The target was an HPr family phosphocarrier protein from Blautia.

Target sequence (residues cited without a prefix): MILEVMLNSEKDAVDFVSKITTFPEHVDLSYGHYSVDAKSILGVLGIGVGKKVRLSVYSDDTKTLEESIRGYIAS

Starting antibody Fv (heavy chain H: and light chain L:, each numbered sequentially): VH: EVQLVQSGAEVKKPGASVKVSCKASGYTLTFGFLYWVRQAPGQGLEWIGEINVLFGLTNFNEKFKSRATLTVDTSTSTAYLELSSLRSEDTAVYYCARADEEGYWGQGTLVTVSS VL: DIQMTQSPSSLSASVGDRVTITCKASQNIYIFLAWFQQKPGKAPKGLIRSASNLLSGVPSRFSGSGSGTDFTLTISSLQPEDFATYYCQQYYEEPLTFGQGTKVEIK

Predicted complex (target, then binder):
């Protein structure tokens, strides 16, 4: 599954990563040619703040994850 | 106090280049995006482009893409805008800014292009 | 490109008045809108991001609302230091674009 997300501050990035790390799924965050592990706070801070970015969730069942991050979903 | 401190005013002739610096003071530029915006006298704001501090990824307004270069020196926490092939319509105040929850802008750098 | 249209272009108000400025986007930008204040001879200063989130150090008399294409900046009780030009800016899609500005004059 692919989502568009927006993190508007470093505080949002910290909260986002804390929520994503509670799920076992592999999750990537992408902007342009760069892709980082969405569970990595340094990676997320590097590309994710202030931009519309692409979240790739490698799972067939993403309902609980989507609800956890609903406030950051841009689409 | 956290600030973005820009280099001083410049006077240039048409066809020249200018390089404007933007230094972070009171904190270190390590990640995120730094934006460049200009304002011609009596006019509104125009986005030039941006640079990702960590990766050096740049995005430009197409209007400037062929003439603008953005760089960051993380060791000095200083960003640079270089604009080449200057014209009189490039006369403006040039700002660097961070689009985060702090909302910091540099004080601006007047670039005057006249023959 | 996404065009941002502000209204009014200028207004005059007294200290203590409630002031409302609107910003309209040419397409859906969801909540990815910021507001800036610029005083004469000064750099712009950020006020609001995500349509409604006050930035650090911004007085609580400032508020933002809206989503989609229609956005509002409100100053609940205008103060003398609020004399400035206000800009909206979308950051949903590149190139980032600003509204034309709204000049607020204090009587």

Nothing was measured in a lab: every structure and every effect described here was computed.

## Mutant 1: H:54 and L:50

Changing H:leucine 54 to phenylalanine and L:serine 50 to histidine was predicted to be damaging. H:Leu54, in CDR-H2, had rested on Gly46 in a target helix, and L:Ser50, in CDR-L2, had hydrogen-bonded to Asn8. The rings may have been too bulky, but the mutant could not be reliably positioned, so its contacts were unknown.

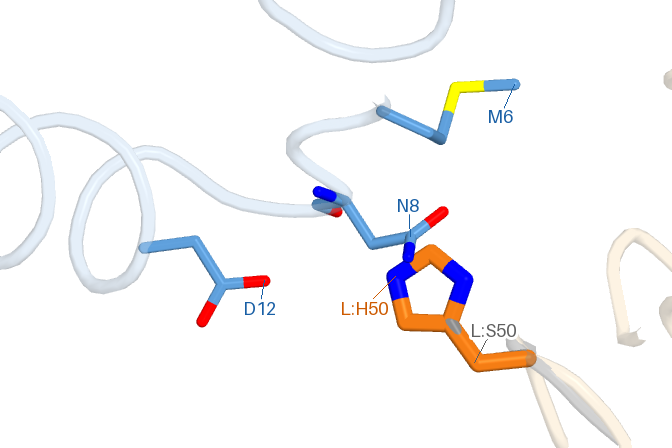
L:Ser50 to histidine near target Met6, Asn8 and Asp12, overlaid on the earlier pose, with the old side chain gray, the new one orange and the target blue. Throughout, dashed lines are the polar contacts of just the one model drawn; a bond that most other predictions lack is treated as absent in the text.

## Mutant 2: H:33 and L:92

H:phenylalanine 33 to tyrosine with L:tyrosine 92 to phenylalanine scored below the baseline. H:Phe33, in CDR-H1, had lain against Tyr31 and Lys51, while L:Tyr92, in CDR-L3, had packed and hydrogen-bonded with Lys52. One ring gained a hydroxyl and the other lost one; no dependable pose emerged to show which mattered.

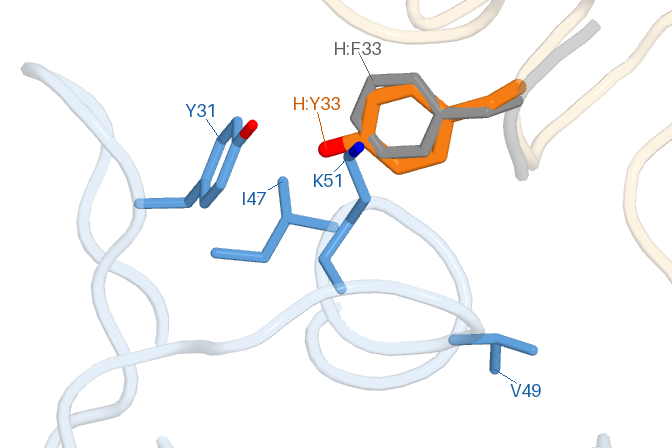
H:Phe33 to tyrosine among target Tyr31, Ile47, Val49 and Lys51.

## Mutant 3: H:57 and L:92

The pairing of H:leucine 57 to isoleucine and L:tyrosine 92 to arginine was computed to be unfavorable. H:Leu57 had covered Tyr31 and Tyr34, both on target strands. Isoleucine branches closer to the backbone and arginine could repel Lys52, but the placement was too uncertain to check either idea.

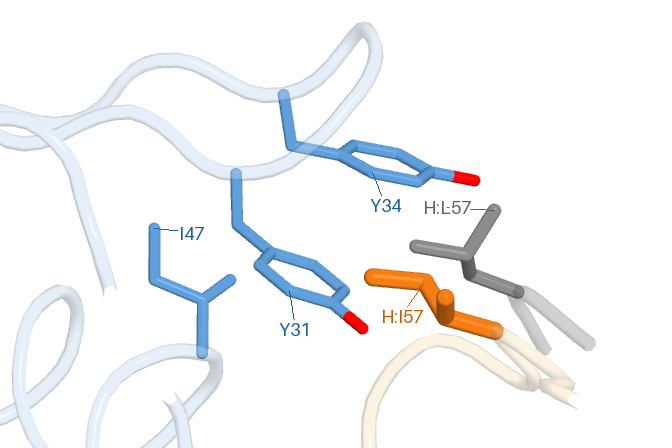
H:Leu57 to isoleucine beside target Tyr31, Tyr34 and Ile47.

## Mutant 4: H:101 and L:94

H:glutamate 101 to lysine plus L:glutamate 94 to serine was predicted to be damaging. H:Glu101, in CDR-H3, had touched Ser9, and L:Glu94 had made a hydrogen bond to Tyr31 and a salt bridge to Lys51. Removing an acid from that lysine was a plausible cost, though the model settled on no pose.

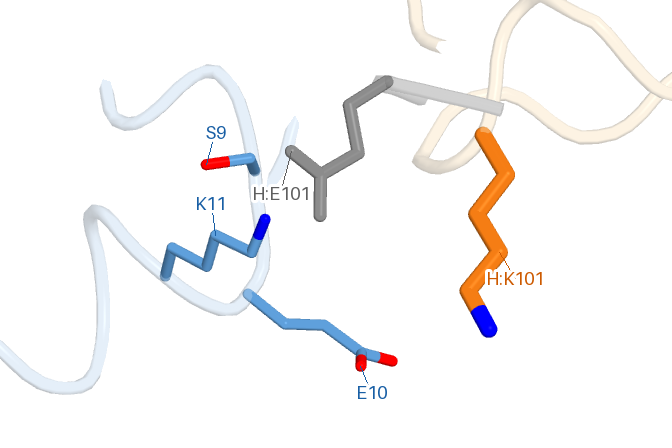
H:Glu101 to lysine near target Ser9, Glu10 and Lys11, overlaid on the earlier pose.

## Mutant 5: L:30 and L:94

With L:tyrosine 30 to leucine and L:glutamate 94 to tyrosine, the design scored below the baseline. L:Tyr30, in CDR-L1, had leaned on Ala74 near the target's C-terminus. The new contacts were unresolved, but a neutral tyrosine could not have replaced the salt bridge to Lys51.

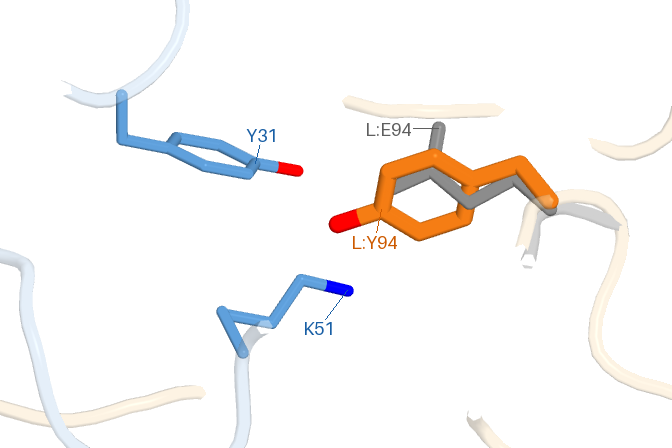
L:Glu94 to tyrosine near target Tyr31 and Lys51, overlaid on the earlier pose.

## Mutant 6: H:59 and L:92

Combining H:asparagine 59 to histidine with L:tyrosine 92 to phenylalanine was computed to be unfavorable. The original residues had hydrogen-bonded to Tyr31 and Lys52, respectively. Either bond might have been disturbed, but the modelled complex was too uncertain to tell.

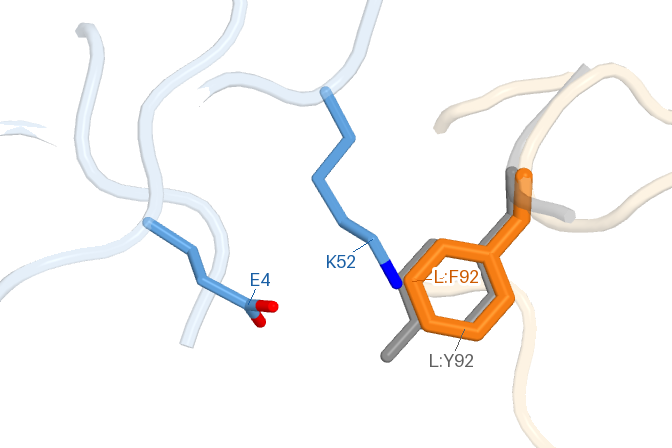
L:Tyr92 to phenylalanine near target Glu4 and Lys52, overlaid on the earlier pose.

## Mutant 7: H:31 and L:92

H:phenylalanine 31 to tyrosine and L:tyrosine 92 to aspartate were together predicted to be damaging. H:Phe31 had packed against the helical residues Glu10 and Leu45. Aspartate offered Lys52 an opposite charge but gave up the ring that had lain against it. With no trustworthy pose, the cause remained open.

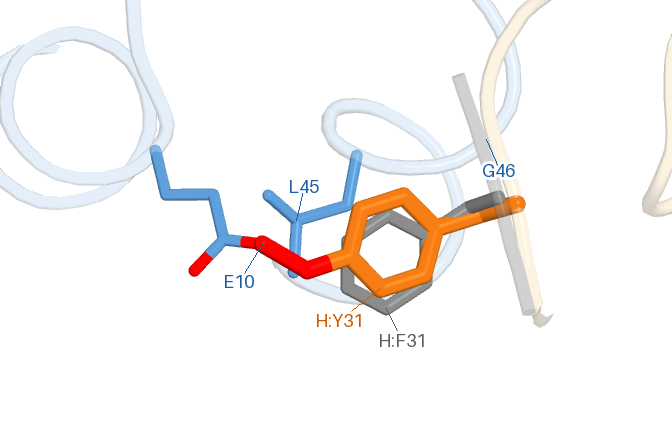
H:Phe31 to tyrosine beside target Glu10, Leu45 and Gly46.

## Mutant 8: H:99 and L:30

H:alanine 99 to serine with L:tyrosine 30 to asparagine scored above the baseline. H:Ala99, in CDR-H3, had made no steady contact, whereas serine grazed the loop residues Val49 and Gly50. L:Asn30 traded packing on Ala74 for a hydrogen bond to its backbone. Small polar groups may have suited these loops, though neither substitution was tested alone. Both entered the baseline.

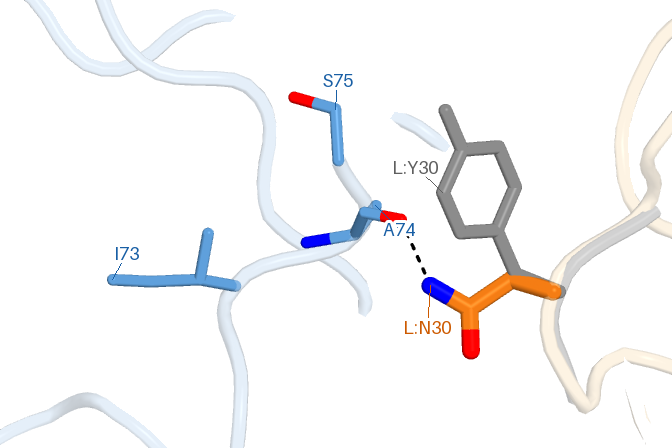
L:Tyr30 to asparagine beside target Ile73, Ala74 and Ser75.

## Mutant 9: H:59 and L:30

H:asparagine 59 to leucine plus L:asparagine 30 to methionine was computed to be unfavorable. Neither hydrophobic side chain could reproduce the amides' hydrogen bonds to Tyr31 and the Ala74 backbone. That explanation was only an inference, since no reliable pose was found.

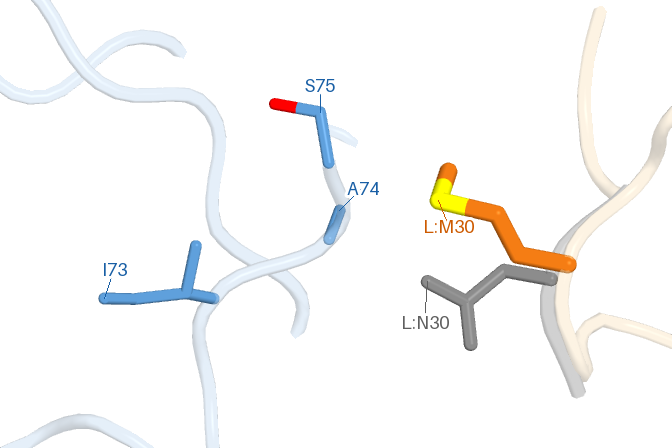
L:Asn30 to methionine near target Ile73, Ala74 and Ser75, overlaid on the earlier pose.

## Mutant 10: H:57 and L:91

H:leucine 57 to methionine and L:tyrosine 91 to leucine were predicted to be tolerated, leaving the result about level. H:Met57 still covered Tyr31 and Tyr34, and L:Leu91 still packed on the strand residue Met6, suggesting that nonpolar surface sufficed at both sites. H:Glu50 gained a hydrogen bond to Tyr31 and H:Glu101 one to Asn8, while H:Leu54 left Gly46. Neither substitution was kept.

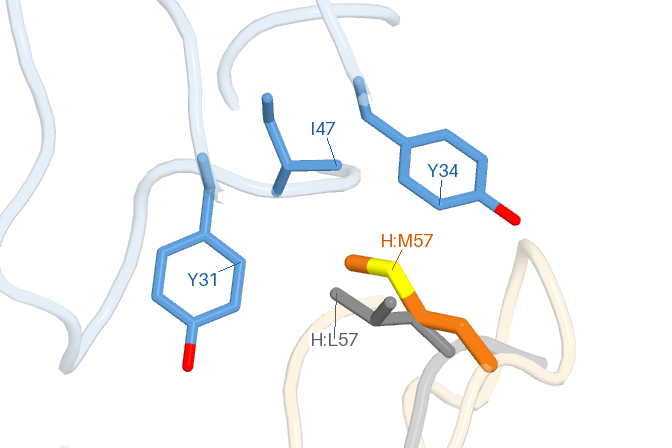
H:Leu57 to methionine beside target Tyr31, Tyr34 and Ile47.

## Mutant 11: L:91 and L:96

With L:tyrosine 91 to phenylalanine and L:leucine 96 to glutamate, the design scored far above the baseline. L:Phe91 stayed on Met6. L:Leu96 had lacked a steady partner, but glutamate formed a salt bridge to Lys51, which L:Glu94 gave up. H:Gly32 gained a backbone hydrogen bond with Gly46, H:Phe33 reached Ile47, and H:Glu50 bonded to Tyr31 as H:Leu57 and H:Asn59 let go of it.

A better-placed acid at Lys51 was a plausible explanation, but the lost hydroxyl could also have contributed. Both substitutions were carried forward.

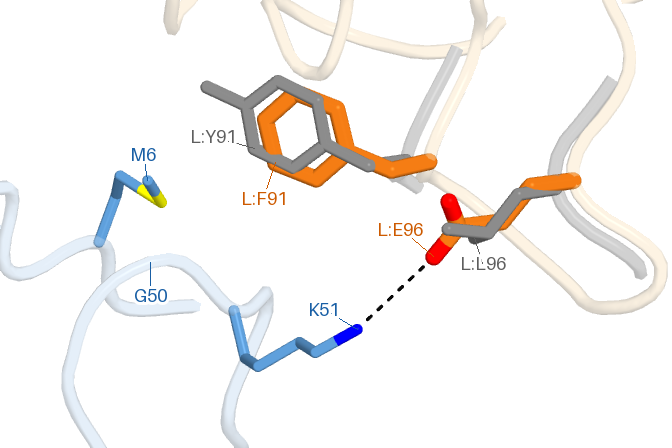
L:Tyr91 to phenylalanine and L:Leu96 to glutamate near target Met6, Gly50 and Lys51, with the old binder overlaid on the new pose.

## Mutant 12: H:31 and L:32

H:phenylalanine 31 to isoleucine with L:phenylalanine 32 to tryptophan was predicted to be severely damaging. H:Phe31 had been packing on Leu42 and Leu45; isoleucine only brushed Glu10 and Leu45. L:Phe32 had spanned Met6, Lys52 and Ala74, but tryptophan retained only Met6. H:Phe33 also lost Ile47, and the Tyr31 hydrogen bond passed back to H:Asn59. Phenylalanine's shape apparently mattered at one or both sites.

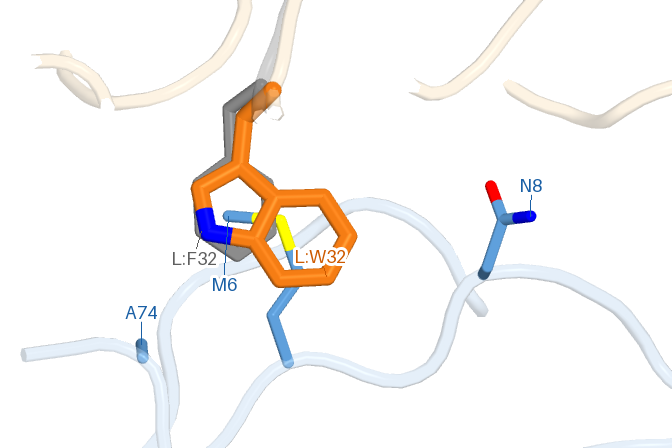
L:Phe32 to tryptophan near target Met6, Asn8 and Ala74, with the old binder overlaid on the new pose.

## Mutant 13: L:32 and L:92

L:phenylalanine 32 to valine plus L:tyrosine 92 to phenylalanine scored far below the baseline. The shorter valine reached Met6 and Lys52 but not Ala74. L:Phe92 preserved both the packing and the hydrogen bond with Lys52, which here ran through the backbone. H:Gly32 lost its bond to Gly46, and H:Glu101 approached the like-charged Asp12. These modest changes did not fully explain so large a drop.

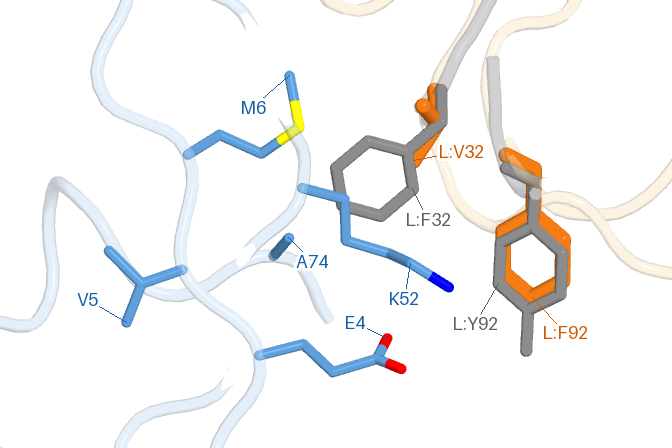
L:Phe32 to valine and L:Tyr92 to phenylalanine among target Glu4, Val5, Met6, Lys52 and Ala74.

## Mutant 14: H:50 and L:50

H:glutamate 50 to isoleucine and L:serine 50 to leucine were computed to be roughly neutral. H:Ile50 merely packed on Lys51, giving up a salt bridge there and a hydrogen bond to Tyr31. L:Leu50 exchanged the Asn8 hydrogen bond for contact with Met6. Compensation may have come from L:Arg49 bonding to Asn8, H:Ser99 bonding to the Gly50 backbone and H:Phe33 reaching Val49. The baseline stayed unchanged.

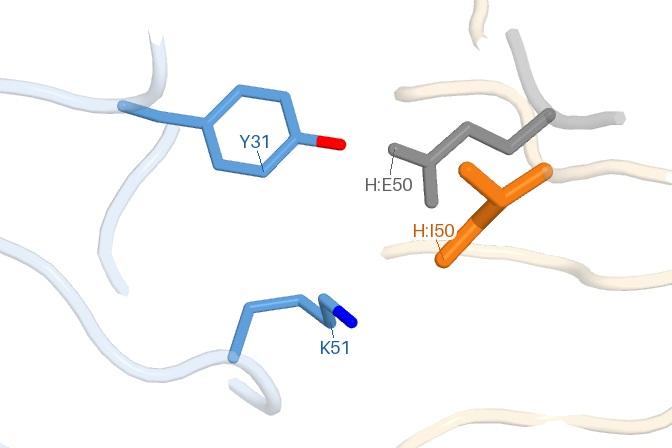
H:Glu50 to isoleucine beside target Tyr31 and Lys51.

## Mutant 15: H:52 and H:102

The combination of H:asparagine 52 to alanine and H:glutamate 102 to lysine was predicted to be advantageous. H:Ala52 only skimmed Gly46, whose backbone the asparagine had hydrogen-bonded. H:Gly32 switched its backbone bond from Gly46 to Leu45, and H:Phe55 gained contact with Gly43. The smaller residue may have let the loops settle against the helix. Neither residue at H:102 made steady contact, so its role was unexplained. Both substitutions joined the baseline.

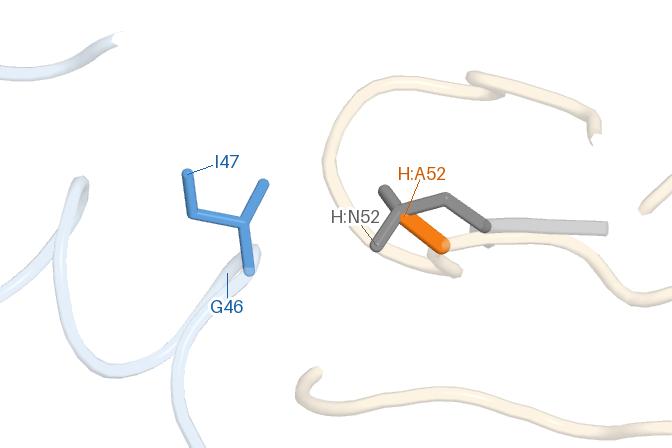
H:Asn52 to alanine beside target Gly46 and Ile47.

## Mutant 16: L:95 and L:96

L:proline 95 to glutamate with L:glutamate 96 to aspartate was predicted to be tolerated, with no clear change. L:95 had no lasting target contact either way, and the shorter L:Asp96 barely reached Lys51. New hydrogen bonds from L:Tyr92 to Glu4 and from L:Glu94 to the target's Gly32 backbone may have offset the lost salt bridge. The pair was not adopted.

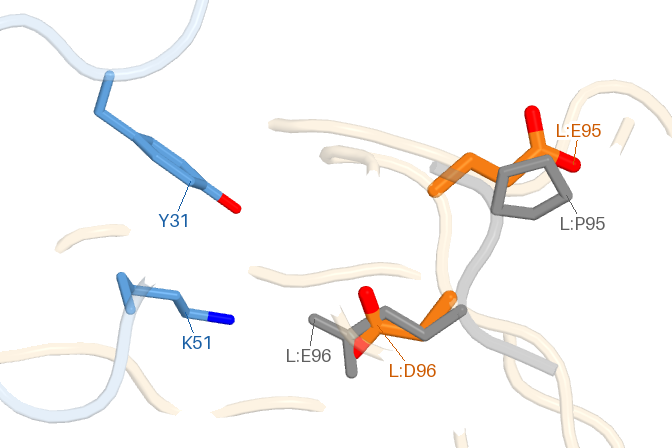
L:Glu96 to aspartate and L:Pro95 to glutamate near target Tyr31 and Lys51.

## Mutant 17: H:52 and H:99

H:alanine 52 to asparagine and H:serine 99 to alanine, both reversions, scored below the baseline. H:Asn52 recovered its bond to Gly46, but H:Gly32 shifted back from Leu45 to Gly46 and H:Phe55 lost Gly43. H:Ala99 grazed Val49, Gly50 and Lys51 just as serine had. This fitted the idea that alanine seated the loops better, although the serine hydroxyl could also have mattered.

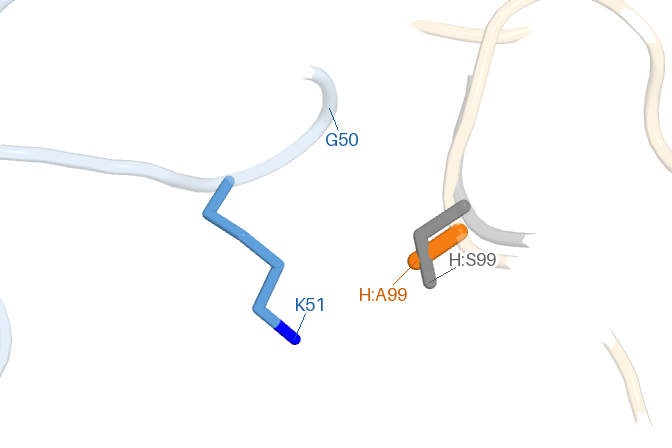
H:Ser99 to alanine near target Gly50 and Lys51.

## Mutant 18: H:32 and H:33

H:glycine 32 to tyrosine with H:phenylalanine 33 to tyrosine was computed to be strongly unfavorable. H:Tyr32 hydrogen-bonded to Glu10 and packed on Glu10 and Val49, but the backbone bond with Leu45 disappeared. H:Tyr33 kept Tyr31, Ile47 and Lys51. H:Phe31 lost Leu42, H:Phe55 lost Gly43 and H:Glu101 lost its packing on Ser9, suggesting that added bulk disturbed the close fit.

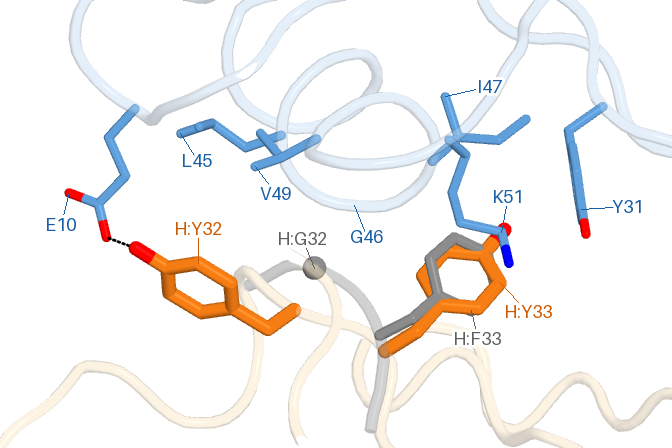
H:Gly32 and H:Phe33, each changed to tyrosine, among target Glu10, Tyr31, Leu45, Gly46, Ile47, Val49 and Lys51.

## The final design

Mutant 15 was the best overall, scoring far above the start with a confidently predicted interface. It carried H:Ala52, H:Ser99, H:Lys102, L:Asn30, L:Phe91 and L:Glu96.

Final sequence: VH: EVQLVQSGAEVKKPGASVKVSCKASGYTLTFGFLYWVRQAPGQGLEWIGEIAVLFGLTNFNEKFKSRATLTVDTSTSTAYLELSSLRSEDTAVYYCARSDEKGYWGQGTLVTVSS VL: DIQMTQSPSSLSASVGDRVTITCKASQNINIFLAWFQQKPGKAPKGLIRSASNLLSGVPSRFSGSGSGTDFTLTISSLQPEDFATYYCQQFYEEPETFGQGTKVEIK

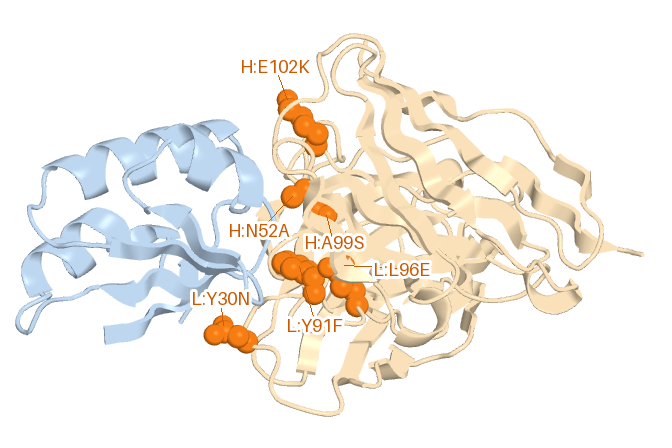
The whole final complex, target pale blue and binder pale orange, with side chains that differ from the start as orange spheres.

## What the predictions favored

On the helical patch from Leu42 to Ile47, the predictions favored hydrophobic cover from H:Phe31, H:Phe33, H:Leu54 and H:Phe55, with small residues at H:32 and H:52 where the backbones came close. At Lys51 they favored nearby acids, H:Glu50 and L:Glu96, although either salt bridge could be lost in a mutant with compensating contacts.

Met6 suited nonpolar side chains at L:32 and L:91, and Tyr34 suited leucine or methionine at H:57. L:Phe32 also reached Ala74 and shared Lys52 with L:Tyr92. Asn8 took hydrogen bonds from L:Ser50 and the H:Glu101 backbone. Small polar residues were preferred at H:99 and L:30, though the L:Asn30 hydrogen bond was absent from the final model.

The changes to avoid were bulk at H:32, resizing the phenylalanines at H:31 and L:32, and replacing H:Phe33 or L:Tyr92. Every substitution came paired with another, so these preferences remained inferences about individual positions.